Student: The target is the large ribosomal subunit protein uL30. Its sequence is: MHALVQLRGEVNMHTDIQDTLEMLNIHHVNHCTLVPETDAYRGMVAKVNDFVAFGEPSQETLETVLATRAEPLEGDADVDDEWVAEHTDYDDISGLAFALLSEETTLREQGLSPTLRLHPPRGGHDGVKHPVKEGGQLGKHDTEGIDDLLEAMR

The starting design is a 69-residue minibinder: QHHYYISAKDLEKQKAYFRQELQKAIDAGDYDGFEKVWDEADRFAEKYNVHKEMGPVFSKYAEKFLEAQ

Here is the predicted structure of the unmutated complex.
Amino acid sequence: MHALVQLRGEVNMHTDIQDTLEMLNIHHVNHCTLVPETDAYRGMVAKVNDFVAFGEPSQETLETVLATRAEPLEGDADVDDEWVAEHTDYDDISGLAFALLSEETTLREQGLSPTLRLHPPRGGHDGVKHPVKEGGQLGKHDTEGIDDLLEAMR
Amino acid sequence: QHHYYISAKDLEKQKAYFRQELQKAIDAGDYDGFEKVWDEADRFAEKYNVHKEMGPVFSKYAEKFLEAQ
């Protein structure tokens, strides 16, 4: 399971890329989605590669992102361990995060918004317009790289 | 439905409001205030299904936030 975050804005973005981001439940910069590692999603991720950061987060980082940014699909309740125990198939955020990483479930299947609305990266992330290969943030990260980015955007 | 109607005139007023408040928070170095306005704008975009129209606001102020760090 990859976390996928739009970092680069709509300037010079072809309509096909915008449509693919919408299918991924990403509507503007700093929106995050969780995608399974299937051929269909790899194709969509490849299409948006120049505008996003993605990688497999650690369970600890995913728990932090869920605790700070997850929202119910309907309503505006805070998503905490009590909410998860009451409204999902899991006992707490930790159990939900494990199941998401295992691709056992999705946010939408558990009554959560498939869009995680993140804050702009804190702590001086100058490379949001450059690829990882050049010291920036765009494209595929290892787990440490995507963890650092997601934690800065919580 | 899941979305509410907003006129083009009222949308432009809301965009101007969000730009002003985001800029004010940046100028003050008020990270908590920035986050509050950012989240309010994002919820507004969802409520009225105007993510596309709000895109330039989000893109500009995400960039300005990073420059202010």
């Amino acid at each position: 399971m990859h976390a996928l975050v739009q970092l680069r804005g709509e300037v010079n973005m072809h309509t096909d890329i915008q449509d693919t981001l919408e299918m991924l439940n990403i509507h503007h910069v700093n929106h995050c989605t969780l995608v399974p590692e299937t051929d269909a999603y790899r194709g969509m991720v490849a299409k948006v590669n120049d505008f996003v950061a993605f990688g497999e987060p650690s369970q600890e980082t995913l728990e932090t992102v869920l605790a700070t940014r997850a929202e119910p699909l309907e309503g505006d309740a805070d998503v905490d361990d009590e909410w998860v125990a009451e409204h999902t198939d899991y006992d707490d955020i930790s159990g939900l995060a494990f199941a998401l990483l295992s691709e056992e479930t999705t946010l939408r299947e558990q009554g959560l918004s498939p869009t995680l609305r993140l804050h702009p990266p804190r702590g001086g992330h100058d490379g949001v317009k450059h690829p990882v290969k050049e010291g920036g943030q765009l494209g595929k990260h290892d787990t440490e790289g995507i963890d650092d980015l997601l934690e800065a955007m919580r | 439905q899941h979305h509410y109607y907003i006129s083009a005139k009222d949308l432009e007023k809301q965009k101007a409001y969000f730009r002003q408040e985001l800029q004010k928070a940046i100028d003050a170095g008020d990270y908590d205030g920035f986050e509050k306005v950012w989240d309010e704008a994002d919820r507004f975009a969802e409520k009225y299904n105007v993510h596309k129209e709000m895109g330039p606001v989000f893109s500009k102020y995400a960039e300005k936030f990073l420059e202010a760090q």

Where on the target does it sit?

Tutor: Its second and third helices cover a site made mostly of loops. The target contributes E10, the stretch from H27 to H31, the helical residue R69, and a loop rich in proline and glycine that runs on from R117. All the structures and binding outcomes here are computed, not measured.

Student: Call the best design so far the parent sequence. Tell me whether F58->L in the binder leaves predicted binding better or worse than the parent's.

Tutor: Better, so L58 is carried forward. Both side chains rest against target H28 from the third helix. The smaller leucine may fit more easily, but the contacts don't explain the gain.

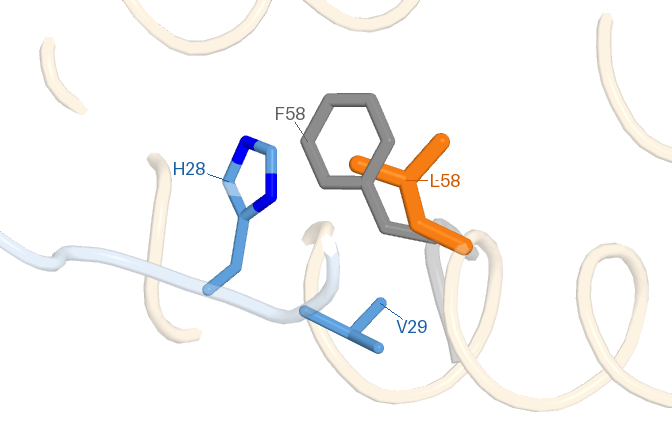
Binder F58->L beside target H28 and V29, with the old side chain gray, the new one orange and target residues blue. Here and below, any dashes link polar atoms that lie close in one sampled model; only those that persist from model to model count as bonds in the text.

Student: Could W38->N cost the binder some of its grip?

Tutor: Yes, the predicted grip loosens sharply. From the second helix, tryptophan lies against target N30 and P120 and hydrogen-bonds to the L118 backbone. Asparagine only grazes target H28, and the binder shifts, losing other contacts despite forming new salt bridges. The large ring probably anchors the pose.

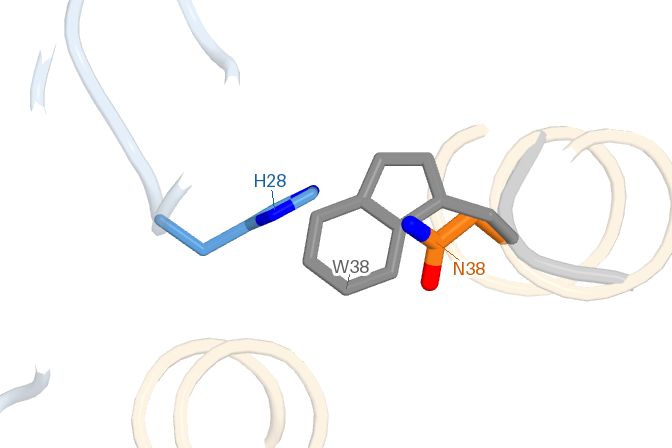
W38->N near target H28, with the old binder laid onto the new pose.

Student: Should H51->F go into affinity maturation?

Tutor: No, it is predicted to undermine binding. This third-helix histidine meets target H27 and H28. Phenylalanine keeps both and reaches H31 too, but a wholly nonpolar ring may suit that polar cluster less well.

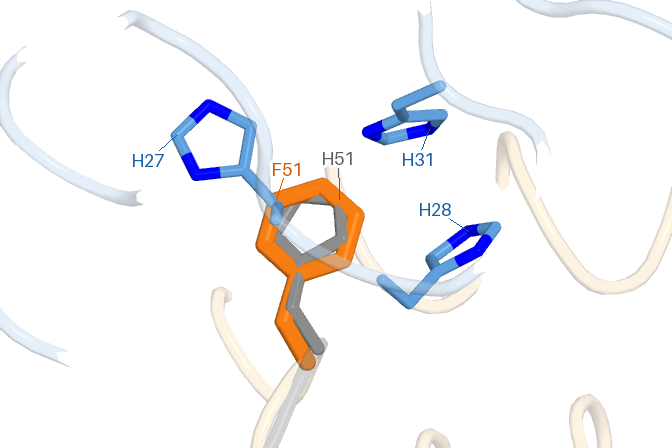
H51->F with target H27, H28 and H31.

Student: Is binding preserved, improved or reduced following S59->M?

Tutor: Reduced, in the prediction. Serine, also on the third helix, hydrogen-bonds to target E10. Methionine leans on target G9 and V29 instead, which apparently doesn't repay the lost bond.

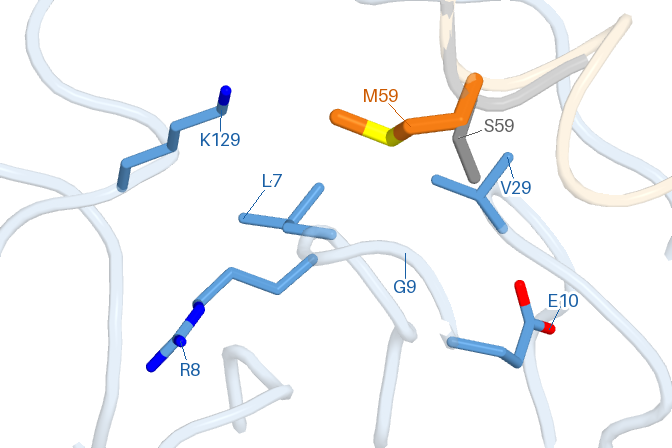
S59->M among target L7, R8, G9, E10, V29 and K129.

Student: Does S59->K make the binder stickier?

Tutor: No, the mutant is predicted to be far less sticky. Lysine might seem a natural partner for target E10, yet it loses the hydrogen bond, forms no salt bridge, and lies against target G9 and V29. A short hydroxyl side chain seems better placed.

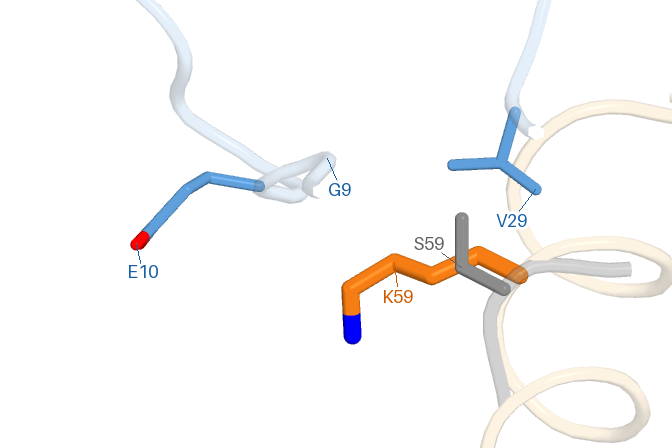
S59->K beside target G9, E10 and V29.

Student: Does A62->E leave the binder better or worse off than the parent?

Tutor: Much worse, by prediction. Alanine sits against target P120 midway along the third helix. Glutamate keeps that contact and hydrogen-bonds to target N30, but binder W38 loses its backbone bond, and binder F34 and E35 each lose a contact. The larger, charged group probably disturbs a snug spot.

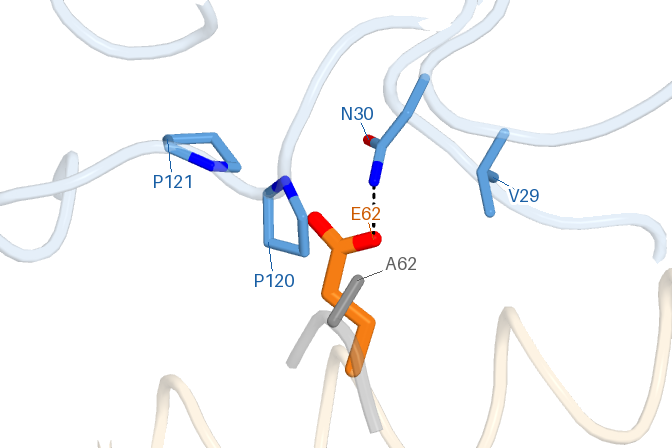
A62->E with target V29, N30, P120 and P121.

Student: Could L66->V weaken the grip?

Tutor: No, the modelled grip tightens, and V66 joins the parent sequence. Leucine, late in the third helix, touches target P121 and V128. Valine keeps P121 and trades V128 for G124 and H125. Although binder E63 loses its salt bridge to target K129, the shorter side chain may let the loop nestle closer.

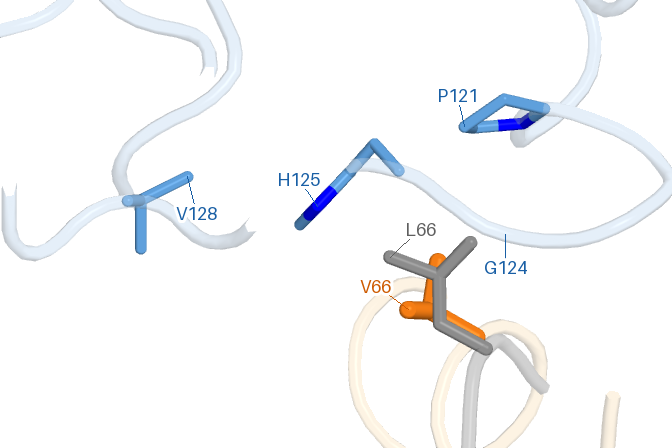
L66->V with target P121, G124, H125 and V128.

Student: Is the binder's Q69->N worth taking into affinity maturation?

Tutor: No, computed binding drops. This terminal glutamine hydrogen-bonds to the backbone of target G123 and rests on G123 and G124. Asparagine keeps only the packing against G123, presumably because its amide, one carbon shorter, falls short of the bond.

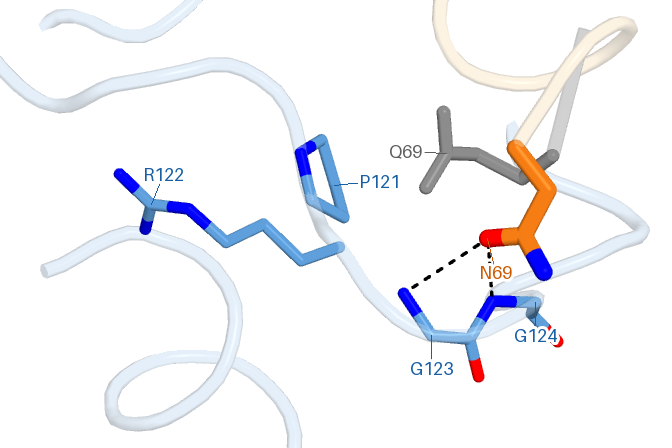
Binder Q69->N beside target P121 through G124.

Student: Is binding preserved, improved or reduced with D39->H?

Tutor: Preserved, as predicted, and the parent keeps D39. This second-helix aspartate forms a salt bridge with target R69. Histidine hydrogen-bonds to that arginine and packs against it and target H119, which may compensate. Elsewhere, binder V66 loses its loop contacts while binder E63 regains target K129.

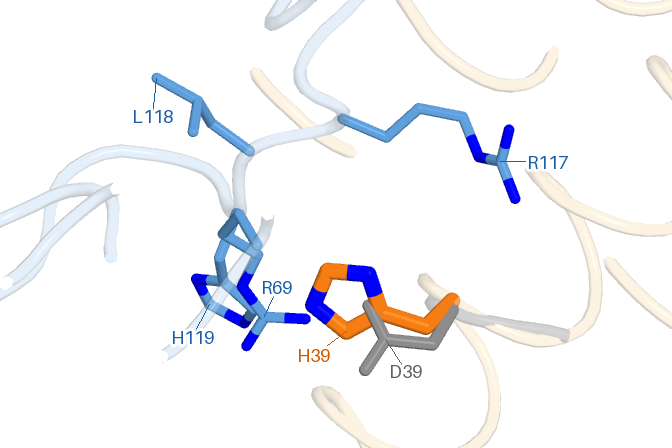
D39->H with target R69, R117, L118 and H119.

Student: Does D39->Q make it stickier?

Tutor: No, far less sticky in the model. Glutamine hardly reaches target R69, supplying neither aspartate's salt bridge nor histidine's hydrogen bond. Binder V66 loses contacts too, but it also does so with histidine, so the missing bond is the likelier cause.

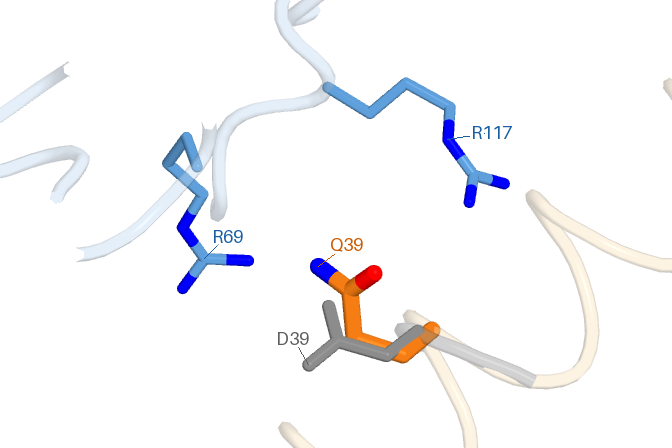
D39->Q near target R69 and R117.

Student: Tell me whether R43->H together with Q69->K gives better or worse binding.

Tutor: Far worse, the prediction says. Binder R43, on the second helix, sits near the like charge of target R117, and histidine only brushes that residue. Lysine gives up glutamine's hold on target G123 and G124 and finds no lasting partner. That loss could outweigh any eased repulsion, but this mutant can't separate the two mutations.

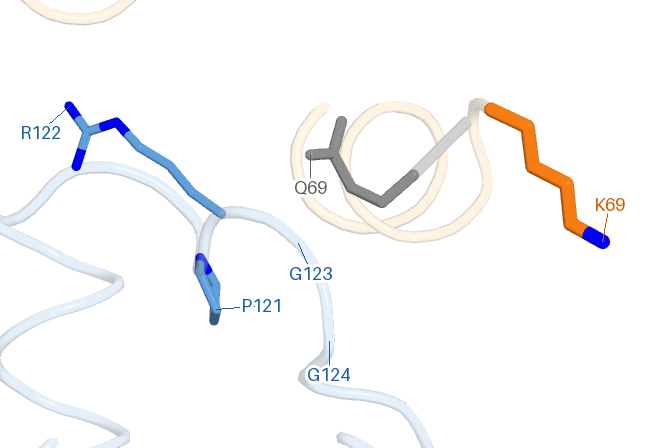
Binder Q69->K, one of the paired mutations, near target P121 through G124.

Student: Could S59->P cost some grip?

Tutor: Yes, it is predicted to cost a great deal, although the pose is too uncertain to read new contacts from. In the parent, serine bonds to target E10 and touches V29. Proline lacks the hydroxyl and may also distort the helix.

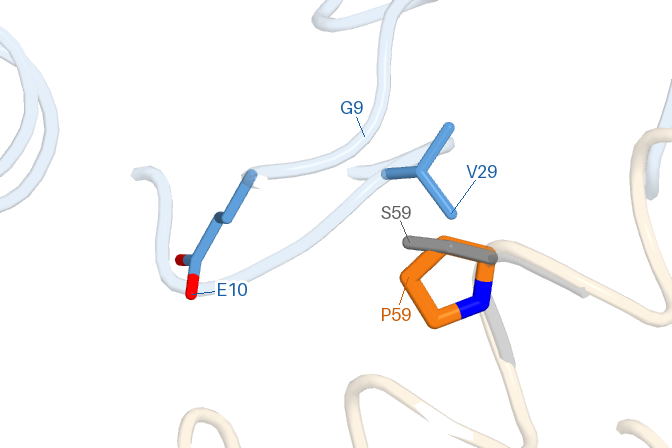
S59->P near target G9, E10 and V29.

Student: Should H51->Y go into affinity maturation?

Tutor: No, modelled binding suffers. Like phenylalanine, tyrosine adds target H31 to histidine's contacts with H27 and H28, and here binder S59 loses target V29. Adding a hydroxyl doesn't rescue the ring, so bulk may matter more than polarity.

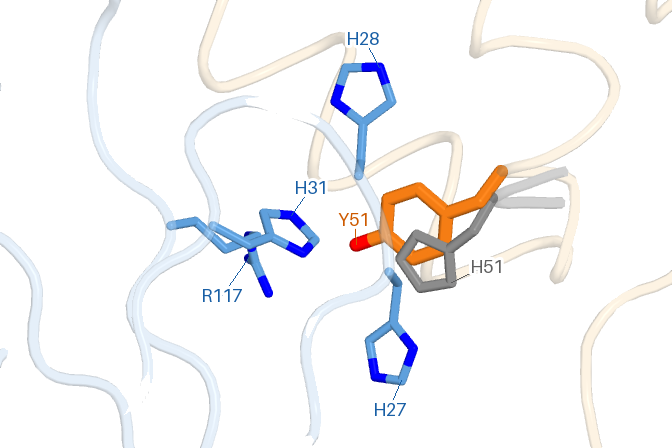
H51->Y with target H27, H28, H31 and R117.

Student: Is binding preserved, improved or reduced after D39->S?

Tutor: It is predicted to be reduced. The salt bridge to target R69 goes, and serine makes no stable target contact. That fits a need to engage the arginine, though the contacts don't show why serine costs less than glutamine.

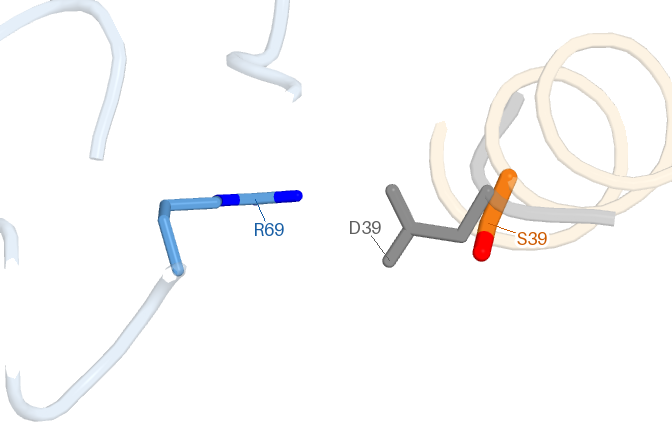
D39->S near target R69.

Student: Does Q69->F make the binder stickier?

Tutor: No, predicted stickiness falls steeply. Phenylalanine only skims target G123 and cannot make glutamine's backbone hydrogen bond. A glycine-rich turn probably offers more to a polar partner than to an aromatic ring.

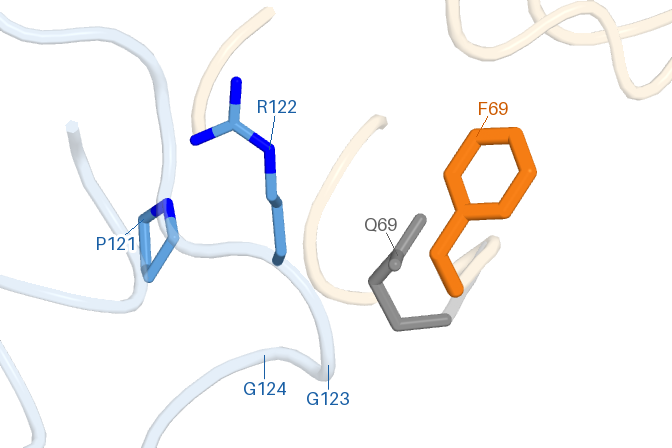
Binder Q69->F beside target P121 through G124.

Student: Tell me whether Q14->R with L58->F does better or worse than the parent.

Tutor: Better, in the prediction, and both are carried forward. Position 14, on the first helix, has no consistent target contact with either side chain, and position 58 meets target H28 either way. Elsewhere, binder D32 gains a salt bridge to target R122 and binder D39 bonds to target H119, while a few contacts go, including binder E35's bridge to target R69. Neither mutation can take the credit, especially as leucine beats phenylalanine in the starting background.

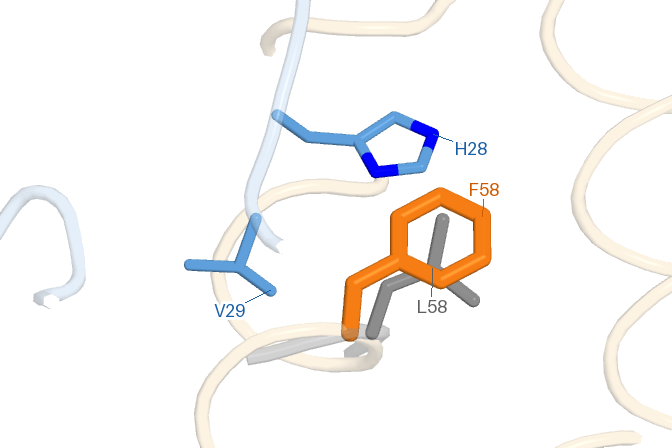
L58->F, one of the paired mutations, beside target H28 and V29.

Student: Could F58->W loosen the grip?

Tutor: Yes, the computed grip is much looser. Tryptophan still meets target H28, but binder P56 loses target E10 and binder F65 loses target P121. The double ring may be too large for the third helix to seat properly.

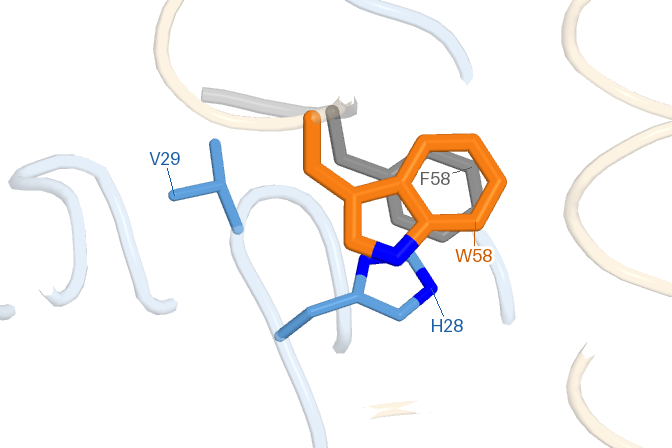
F58->W beside target H28 and V29.

Student: Should H51->T go into affinity maturation?

Tutor: It's optional, since predicted binding hardly changes, and the parent keeps H51. Threonine holds the same contacts with target H27 and H28, while small gains and a loss elsewhere seem to balance. Evidently this position doesn't need a ring.

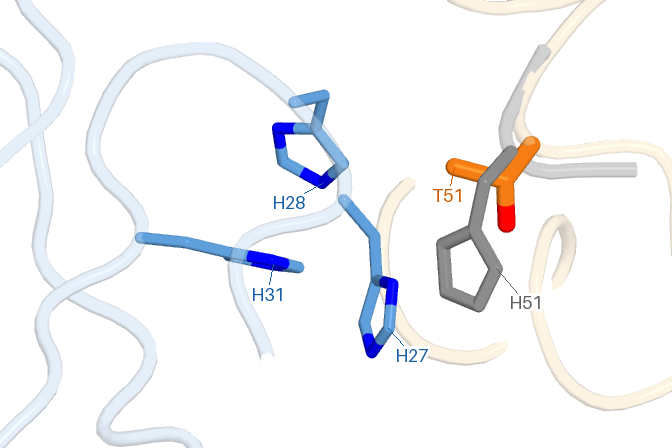
H51->T with target H27, H28 and H31.

Student: Which design comes out best overall?

Tutor: The one carrying Q14->R and L66->V, with F58 restored. Its predicted binding is far better than the starting design's, and its interface is modelled with confidence. Its sequence is: QHHYYISAKDLEKRKAYFRQELQKAIDAGDYDGFEKVWDEADRFAEKYNVHKEMGPVFSKYAEKFVEAQ

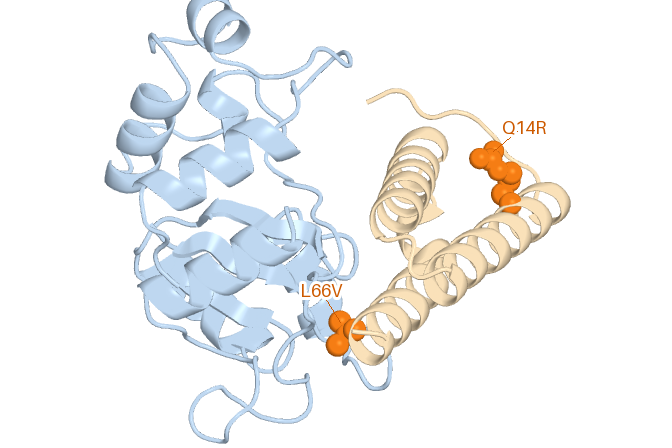
The whole final complex, with the target pale blue, the binder pale orange and side chains that differ from the start as orange spheres.

Student: So what does this target want from a binder?

Tutor: The predictions favor a nonpolar center around target P120 and P121, with the large W38, the tiny A62 and the compact V66. Binder F34 and F65 pack there too, though neither is varied.

Around that center, they favor polar side chains of the right reach: S59 for target E10, Q69 for the target's G123 backbone, and aspartate or histidine at binder position 39 for target R69. Binder D32 and E35 pair with target R122, and binder D42 bonds to target H28 and H31, also untested. Beside target H28, leucine or phenylalanine suits position 58, and histidine or threonine suits position 51.

The predictions disfavor replacing W38 with a small polar residue, putting glutamate at 62, or enlarging 51 or 58 with bulkier aromatics. They also disfavor long side chains or proline at 59, and changes that surrender the polar bonds at binder positions 39 and 69.